Biochemist: Which surface of the target does the binder cover? The target is a DUF305 domain-containing protein from Micromonospora, possibly just one domain of it, and the binder is an 89-residue minibinder.

Target: MVARRVGDAPGDGAAAVPAGADPTGRLPSGTDFDRQFLTMMIAHHEGAITMAKEEIARGAHPDATALARQIVTTQQGEIDAMRKMLDRL

Starting binder: KRLKKIKKRKEKFVKIVRKKDKKGPDDDLVKFLFELLEYFFFELEKLIRAEEKMDDEDESDDELHELIDTEIENRQTEIDLAFEVLESQ

Predicted complex (target, then binder):
């Protein structure tokens, strides 16, 4: 017989959430952390790209528009690399 | 140590933005740069913490570590460029 570590507690939904709880809330592994990290970073990069594109569309400040264009190019390349990393995990 | 240096840069950035936020006509530019820099400092901190976790656990692969190193470099360059635009105002 296999020894198991199983939490068998009825009424799990009644417990208050502890202060300072780990955002994952689960037994972490290196791969699970990597997936959560990459997923969060991709979403955050997409927000930065959206903001940069809005600045480009307004076009009122040439130096800011030039920076925004560079951000879109660099951040999109990073998203593409991070998505490839996610696919192979 | 690197996180302390980044926190110091963020504190300097906040002081500069507060001084320039009082100028009225360029508020949309300063607001864009402020939001952008908040995005970059957040990502830089997450990247460095992820790298430290990988070093401590020795479970990450070298490709992910290289990707994180590259993104740290790119974020620092982008922060420098955003500061240049902000300080030119």
């Amino acid at each position: 017989m296999v020894a198991r570590r199983v939490g068998d507690a009825p009424g799990d939904g009644a417990a208050a959430v502890p202060a300072g709880a780990d955002p994952t809330g689960r037994l972490p592994s290196g791969t699970d952390f990597d997936r959560q990290f990459l997923t969060m970073m991709i979403a955050h990069h997409e927000g930065a790209i959206t903001m940069a594109k809005e600045e480009i569309a307004r076009g009122a400040h040439p130096d800011a528009t030039a920076l925004a264009r560079q951000i879109v190019t660099t951040q999109q390349g990073e998203i593409d690399a991070m998505r490839k990393m996610l696919d192979r995990l | 140590k690197r996180l302390k240096k980044i926190k110091k840069r963020k504190e300097k950035f906040v002081k500069i933005v507060r001084k320039k936020d009082k100028k009225g006509p360029d508020d949309d530019l300063v607001k864009f740069l402020f939001e952008l820099l908040e995005y970059f400092f957040f990502e830089l901190e997450k990247l460095i913490r992820a790298e430290e976790k990988m070093d401590d656990e020795d479970e990450s692969d070298d490709e992910l570590h290289e990707l994180i190193d590259t993104e740290i470099e790119n974020r620092q360059t982008e922060i420098d460029l955003a500061f240049e635009v902000l300080e030119s105002q």

Structural biologist: A mostly helical face. Binder helix 2 runs from target F33 and F37, past M41, H44 and M51, to H61. Helix 3 follows target M85, M82, E78 and L67. Every structure and binding effect here is computed, and none is measured.

Biochemist: Briefly, what does E43Q + A50M + E71I in the binder do to binding?

Structural biologist: It is predicted to improve it, so this mutant becomes the working design. Q43 keeps a hydrogen bond to target H44 and trades one to H45 for one to Q75. M50 reaches target D34 as well as F33 and F37. I71 still lies against target E78 and M82, without setting a negative charge beside E78. Relieving that repulsion plausibly helps, though the mutations can't be credited separately.

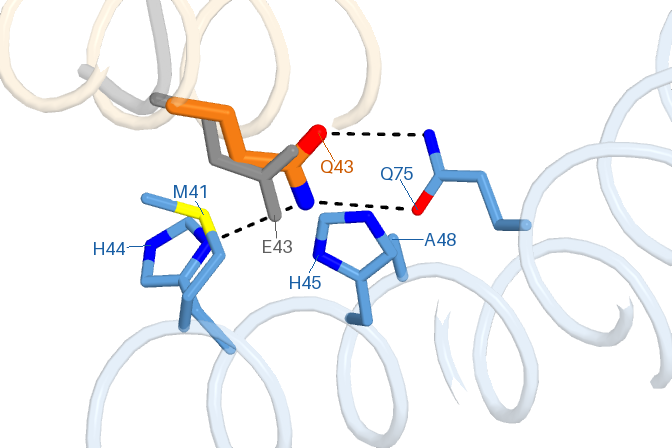
E43Q with target M41, H44, H45 and Q75; in the close-ups, old side chains are gray, new ones orange and target residues blue. Throughout, dashed lines are the polar contacts of just the one model drawn; the discussion ignores those that don't recur across predictions.

Biochemist: Does Y39L + L67I make the association less stable?

Structural biologist: No, predicted stability is about the same, and the working design stays. L39 keeps target H44 and A48 but gives up G47 and M51, while binder I67 keeps target A81 and M85 but loses M82. Those lost contacts seem dispensable.

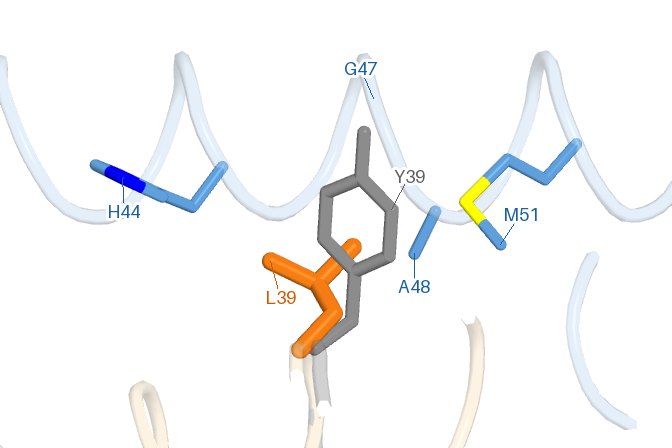
Y39L with target H44, G47, A48 and M51.

Biochemist: Does L29I + L36Y + R75E weaken or strengthen the grip?

Structural biologist: It weakens the modelled grip. I29 adds target A64, but Y36 retains only I71 of the target's M51, L67 and I71 patch. On helix 3, R75 forms a salt bridge with target E78, whereas E75 faces it with a like charge. Either the poorer fit or the repulsion could be responsible.

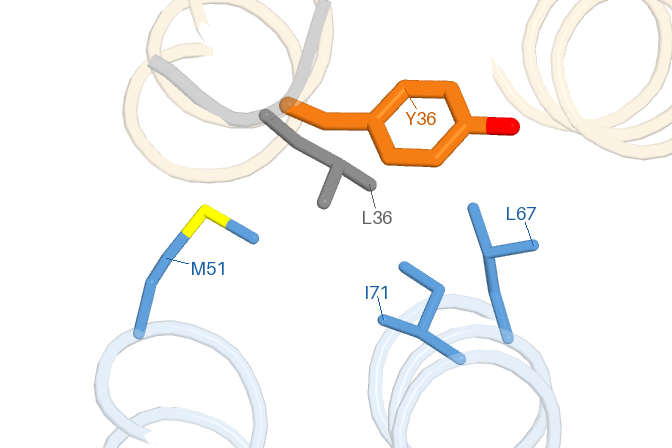
L36Y with target M51, L67 and I71.

Biochemist: Which way does affinity move with F40V + L64Y?

Structural biologist: The predicted affinity stays put. V40 loses the phenylalanine's contact with target I71 and only grazes Q75. Y64 meets target D34, L38 and M85 just as leucine does, so there appears to be room for a ring.

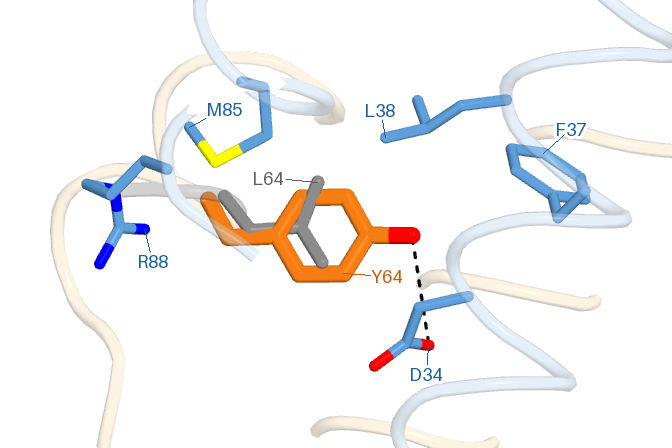
L64Y with target D34, L38, M85 and R88.

Biochemist: And binding with Y39L + K46M + L67V?

Structural biologist: No real effect is predicted. L39 again loses target G47 and M51, and V67 loses M82. M46 rests against target M40 as lysine does, suggesting that this contact needs the carbon chain rather than the charge.

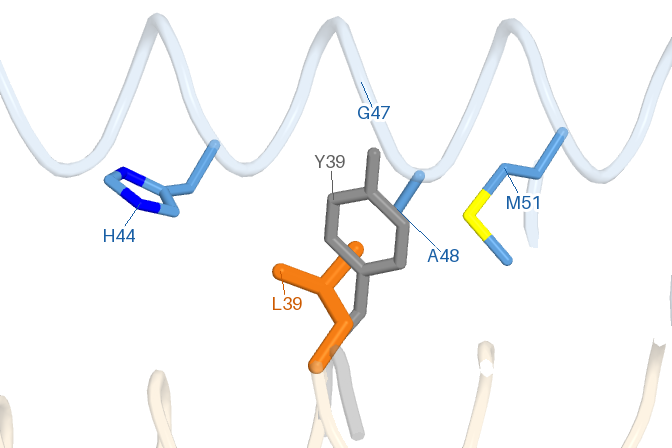
Y39L with target H44, G47, A48 and M51.

Biochemist: Is the complex less stable with L36I + K53I + D58G?

Structural biologist: No, it is computed to be about as stable. I36 exchanges target L67 for A48 and, unlike the tyrosine, keeps M51 along with I71. I53 preserves the contact with target F33, and loop position 58 has no lasting target contact with either residue.

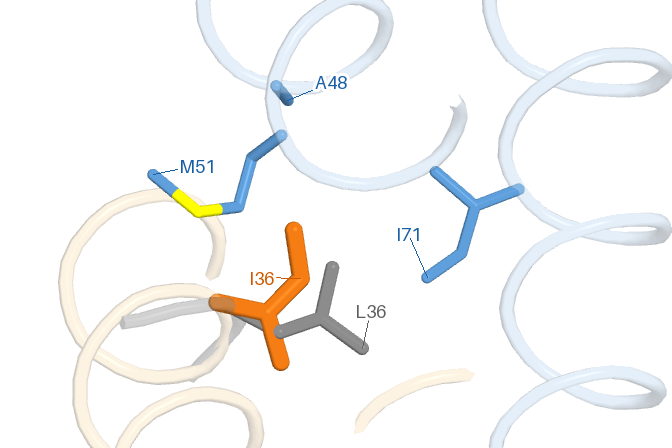
L36I with target A48, M51 and I71, the old binder laid onto the new pose.

Biochemist: Does L47W + L64V + I71R tighten or loosen the hold?

Structural biologist: It is predicted to loosen it. W47 adds target M82 to F37 and M41, but the short V64 no longer reaches D34, L38 or M85. R71 touches target E78 without forming a salt bridge, and loses M82. I suspect lost nonpolar packing along helix 3, though the bulky tryptophan could contribute.

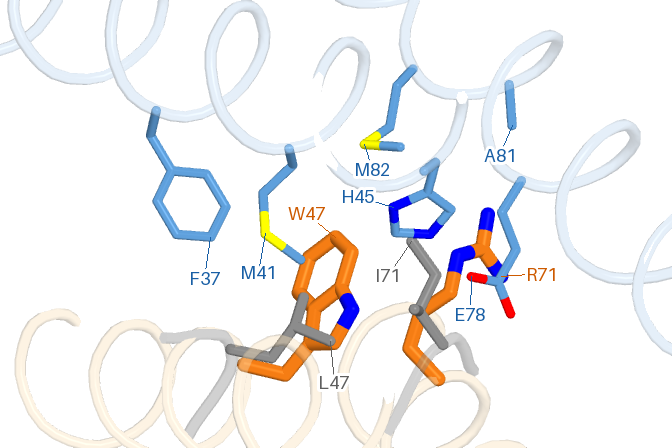
L47W and I71R with target F37, M41, E78 and M82.

Biochemist: Where does affinity go with F32A + F42Y + E63R?

Structural biologist: Sharply downward, in the prediction. F32 lies against target M51, E55 and A64, whereas alanine only brushes E55. Y42 keeps target H44 but loses M40. R63 puts a positive charge beside target R88 in place of a salt bridge, and binder D61 loses its bridge to R88 too. Both ends of the interface suffer, which may explain the size of the drop.

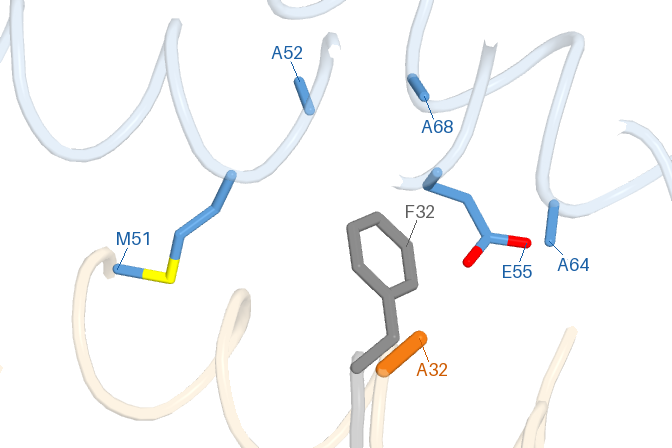
F32A with target M51, E55 and A64.

Biochemist: In brief, Q43L + E63D + E78Y and binding?

Structural biologist: It greatly impairs predicted binding. L43 cannot make glutamine's hydrogen bonds to target H44 and Q75. D63 keeps the charge but seems too short, scarcely reaching target M85 or R88. Y78 gains contacts with target L67, Q70 and I71, including a hydrogen bond to the Q70 backbone, yet the mutant as a whole still loses.

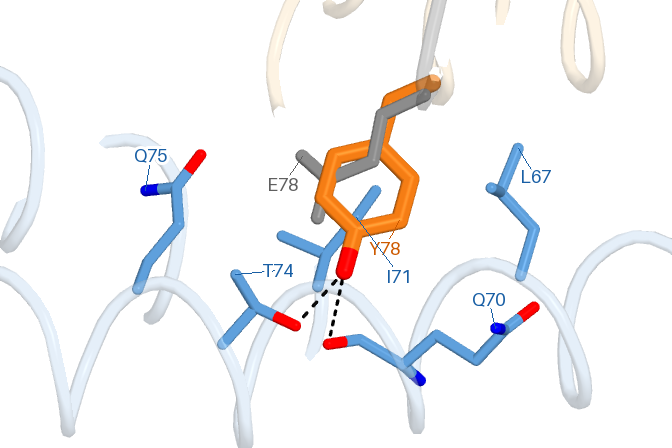
E78Y with target L67, Q70, I71 and T74.

Biochemist: Does E35L + Q43L destabilize the association?

Structural biologist: Yes, the modelled association becomes less stable. L43 is left with only target M41 and no hydrogen bonds. L35 hardly meets target M51, and binder F32 and L36 lose it too. With Q43L in both this mutant and the previous one, I infer that the spot beside the target's histidines prefers a polar group.

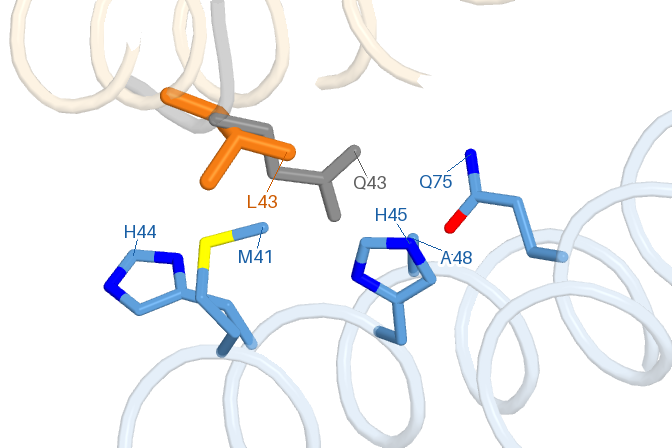
Q43L with target M41, H44, H45 and Q75.

Biochemist: Is the grip weaker or stronger with K1S + Y39E?

Structural biologist: Stronger, by prediction, and this is now the working design. Tyrosine lies across target H44, G47, A48 and M51. E39 keeps H44 and M51 and adds a hydrogen bond to H44, although binder F32, E35 and L36 lose contact with M51. Position 1 has no steady target contact, so the new bond is the likelier cause, but it isn't isolated.

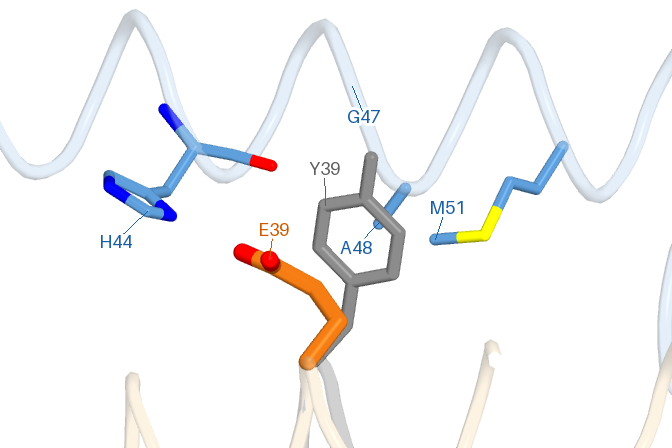
Y39E with target H44, G47, A48 and M51.

Biochemist: In which direction does Q43N + K46Y + E78L move affinity?

Structural biologist: The expected affinity goes down. In the working design, Q43 touches target M41 and hydrogen-bonds to the H44 backbone. The shorter N43 hardly reaches H44, so polarity alone may not suffice. Y46 spreads from target M40 onto F37 and M41, and L78 swaps a hydrogen bond to target Q75 for contact with Q70 and I71. The salt bridges from binder K53 to target D34 and binder D61 to target R88 also go.

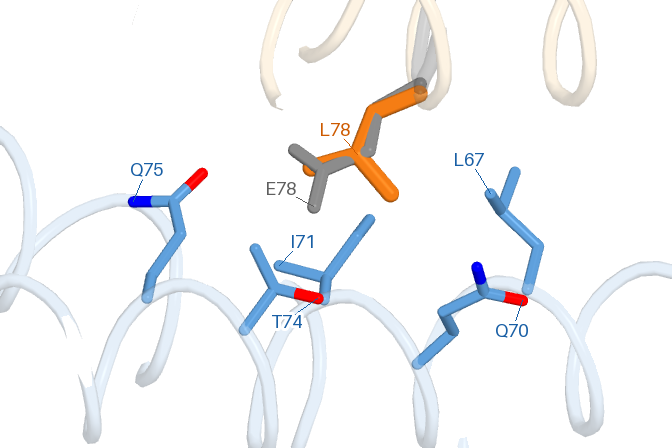
E78L with target Q70, I71 and Q75.

Biochemist: What does R18K + F32W do to binding?

Structural biologist: Essentially nothing, as computed. W32 keeps target E55 and A64, adds L67 and A68, and hydrogen-bonds to the M51 backbone. Position 18, on helix 1, makes no regular contact with the target. The larger ring fits without apparent benefit.

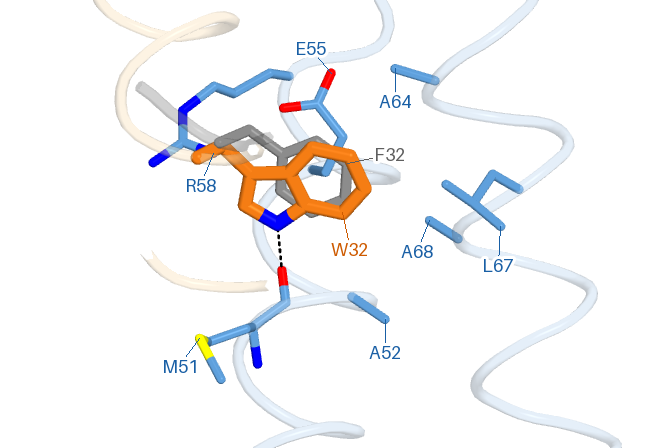
F32W with target M51, E55, A64, L67 and A68.

Biochemist: Does stability fall with F32W + D61N?

Structural biologist: No, predicted stability is about level. Tryptophan makes the same contacts again. N61 gives up the salt bridge to target R88 and just skims D34, so that bridge from the binder's loop looks expendable while binder E63 is still present.

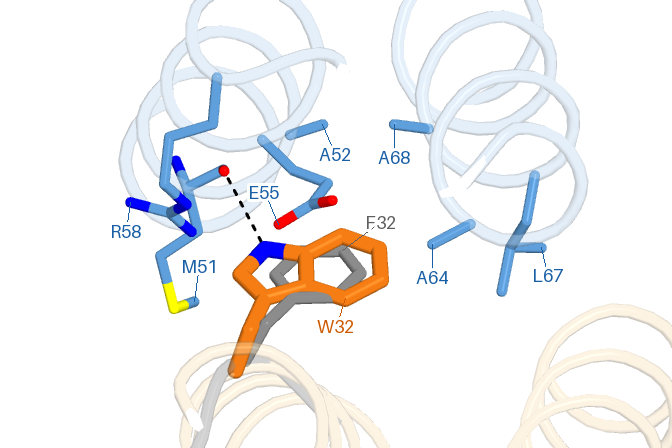
F32W with target M51, E55, A64, L67 and A68.

Biochemist: Does M50Q + I68A weaken or strengthen the grip?

Structural biologist: Neither, the modelled grip is essentially unchanged. Q50 covers target F33 and F37 as methionine does, and adds a hydrogen bond to D34. Binder I68 only grazes target F37, so alanine has little to lose.

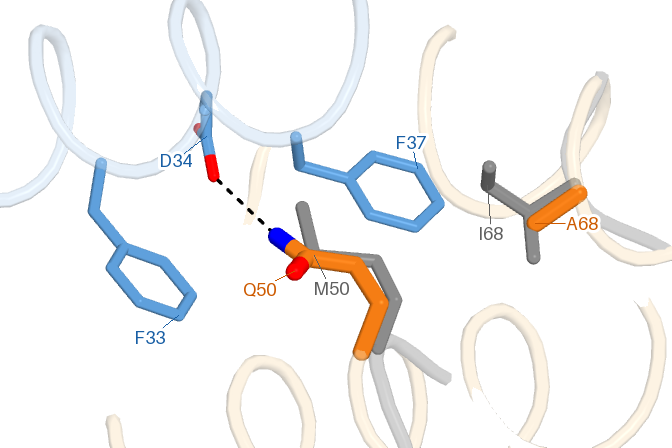
M50Q and I68A with target F33, D34 and F37.

Biochemist: Which way does affinity shift with L29F + K46E + E78V?

Structural biologist: It is predicted to stay where it is. F29 keeps target H61 and adds A64. E46 still leans on target M40 despite the reversed charge. V78 trades the hydrogen bond to target Q75 for contact with I71, so losing that bond is probably not enough to explain the E78L mutant.

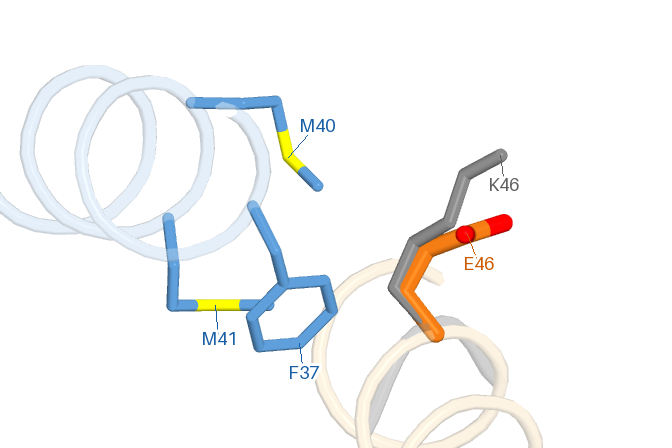
K46E with target F37, M40 and M41.

Biochemist: Briefly, E39W + E63M + I71N and binding?

Structural biologist: Predicted binding is impaired. W39 recovers the tyrosine's broad footprint but forfeits the hydrogen bond to target H44. M63 touches target R88 without a salt bridge and loses M85. N71, like the arginine earlier, loses target M82. Any of these losses could matter.

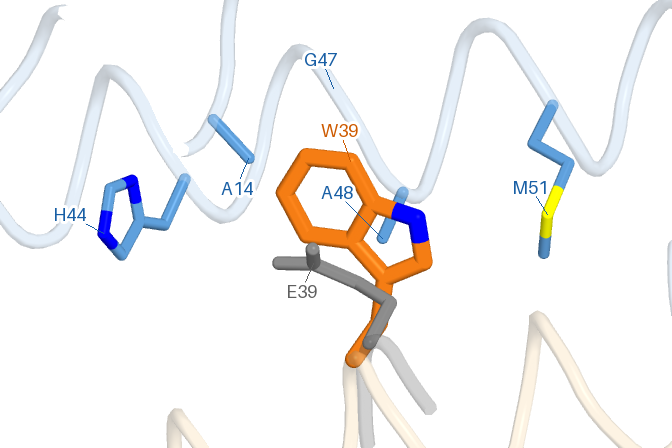
E39W with target H44, G47, A48 and M51.

Biochemist: Does L29M + E39Q + F40V make the association less stable?

Structural biologist: No, the computed stability is much the same. M29 keeps target H61, and V40 again gives up target I71. Q39 preserves the hydrogen bond to target H44, which suggests that the bond matters more than the negative charge.

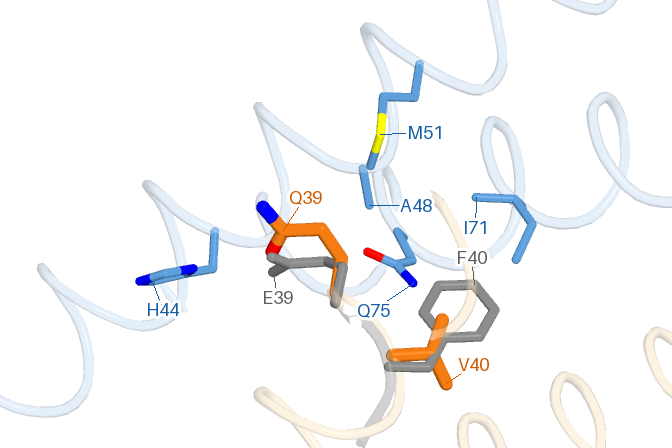
E39Q and F40V with target H44, M51, I71 and Q75.

Biochemist: Is the hold looser or tighter with E57N + E59P?

Structural biologist: Neither, according to the prediction. Both sit in the binder's loop, with no steady target contact before or after. The bridges from binder K53 to target D34 and binder D61 to target R88 disappear at no evident cost.

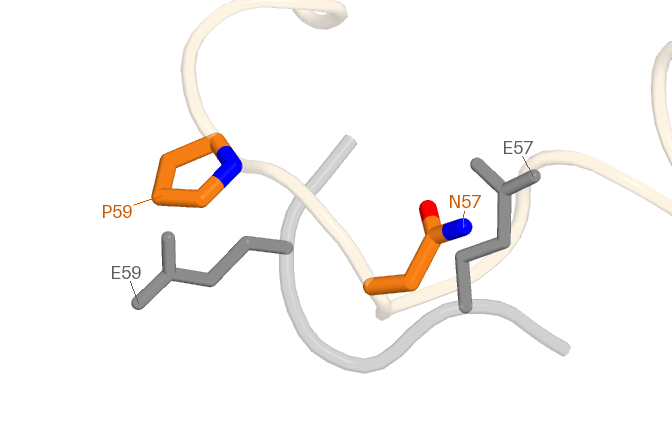
E57N and E59P, the old binder laid onto the new pose, with no target residue close enough to be drawn.

Biochemist: So which design is best overall?

Structural biologist: The working design, carrying K1S + Y39E + E43Q + A50M + E71I. It is predicted to bind far better than the start, and its modelled interface is confident.

Final binder: SRLKKIKKRKEKFVKIVRKKDKKGPDDDLVKFLFELLEEFFFQLEKLIRMEEKMDDEDESDDELHELIDTIIENRQTEIDLAFEVLESQ

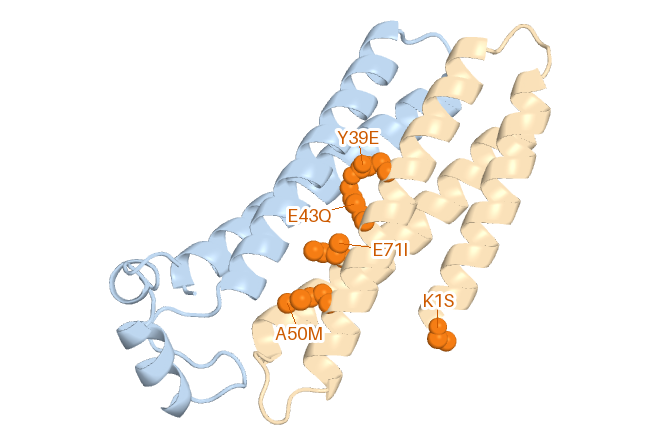
The whole final complex, with the target pale blue, the binder pale orange and the side chains that differ from the start as orange spheres.

Biochemist: What does this target want from a binder?

Structural biologist: The mutations come in groups, so single positions are inferences. On binder helix 2, the predictions favor long polar side chains that hydrogen-bond to target H44: glutamate or glutamine at 39, and glutamine at 43. They favor an aromatic ring at 32 against target E55 and A64, leucine or isoleucine at 36 against target I71, and methionine or glutamine at 50, alongside leucine at 47, over the target's F33 and F37 patch.

On helix 3, they favor isoleucine at 71 against target M82, leucine or tyrosine at 64 against L38 and M85, and complementary charges: glutamate at 63 for target R88 and arginine at 75 for target E78. Binder positions 29, 40, 46 and 67 and the loop look tolerant.

The predictions argue against like charges beside target E78 or R88, a drastic loss of bulk at binder 32 or 64, tyrosine at 36, leucine or asparagine at 43, a shorter or uncharged side chain at 63, and polar replacements at 71. A bigger side chain with more contacts does not by itself bring better predicted binding.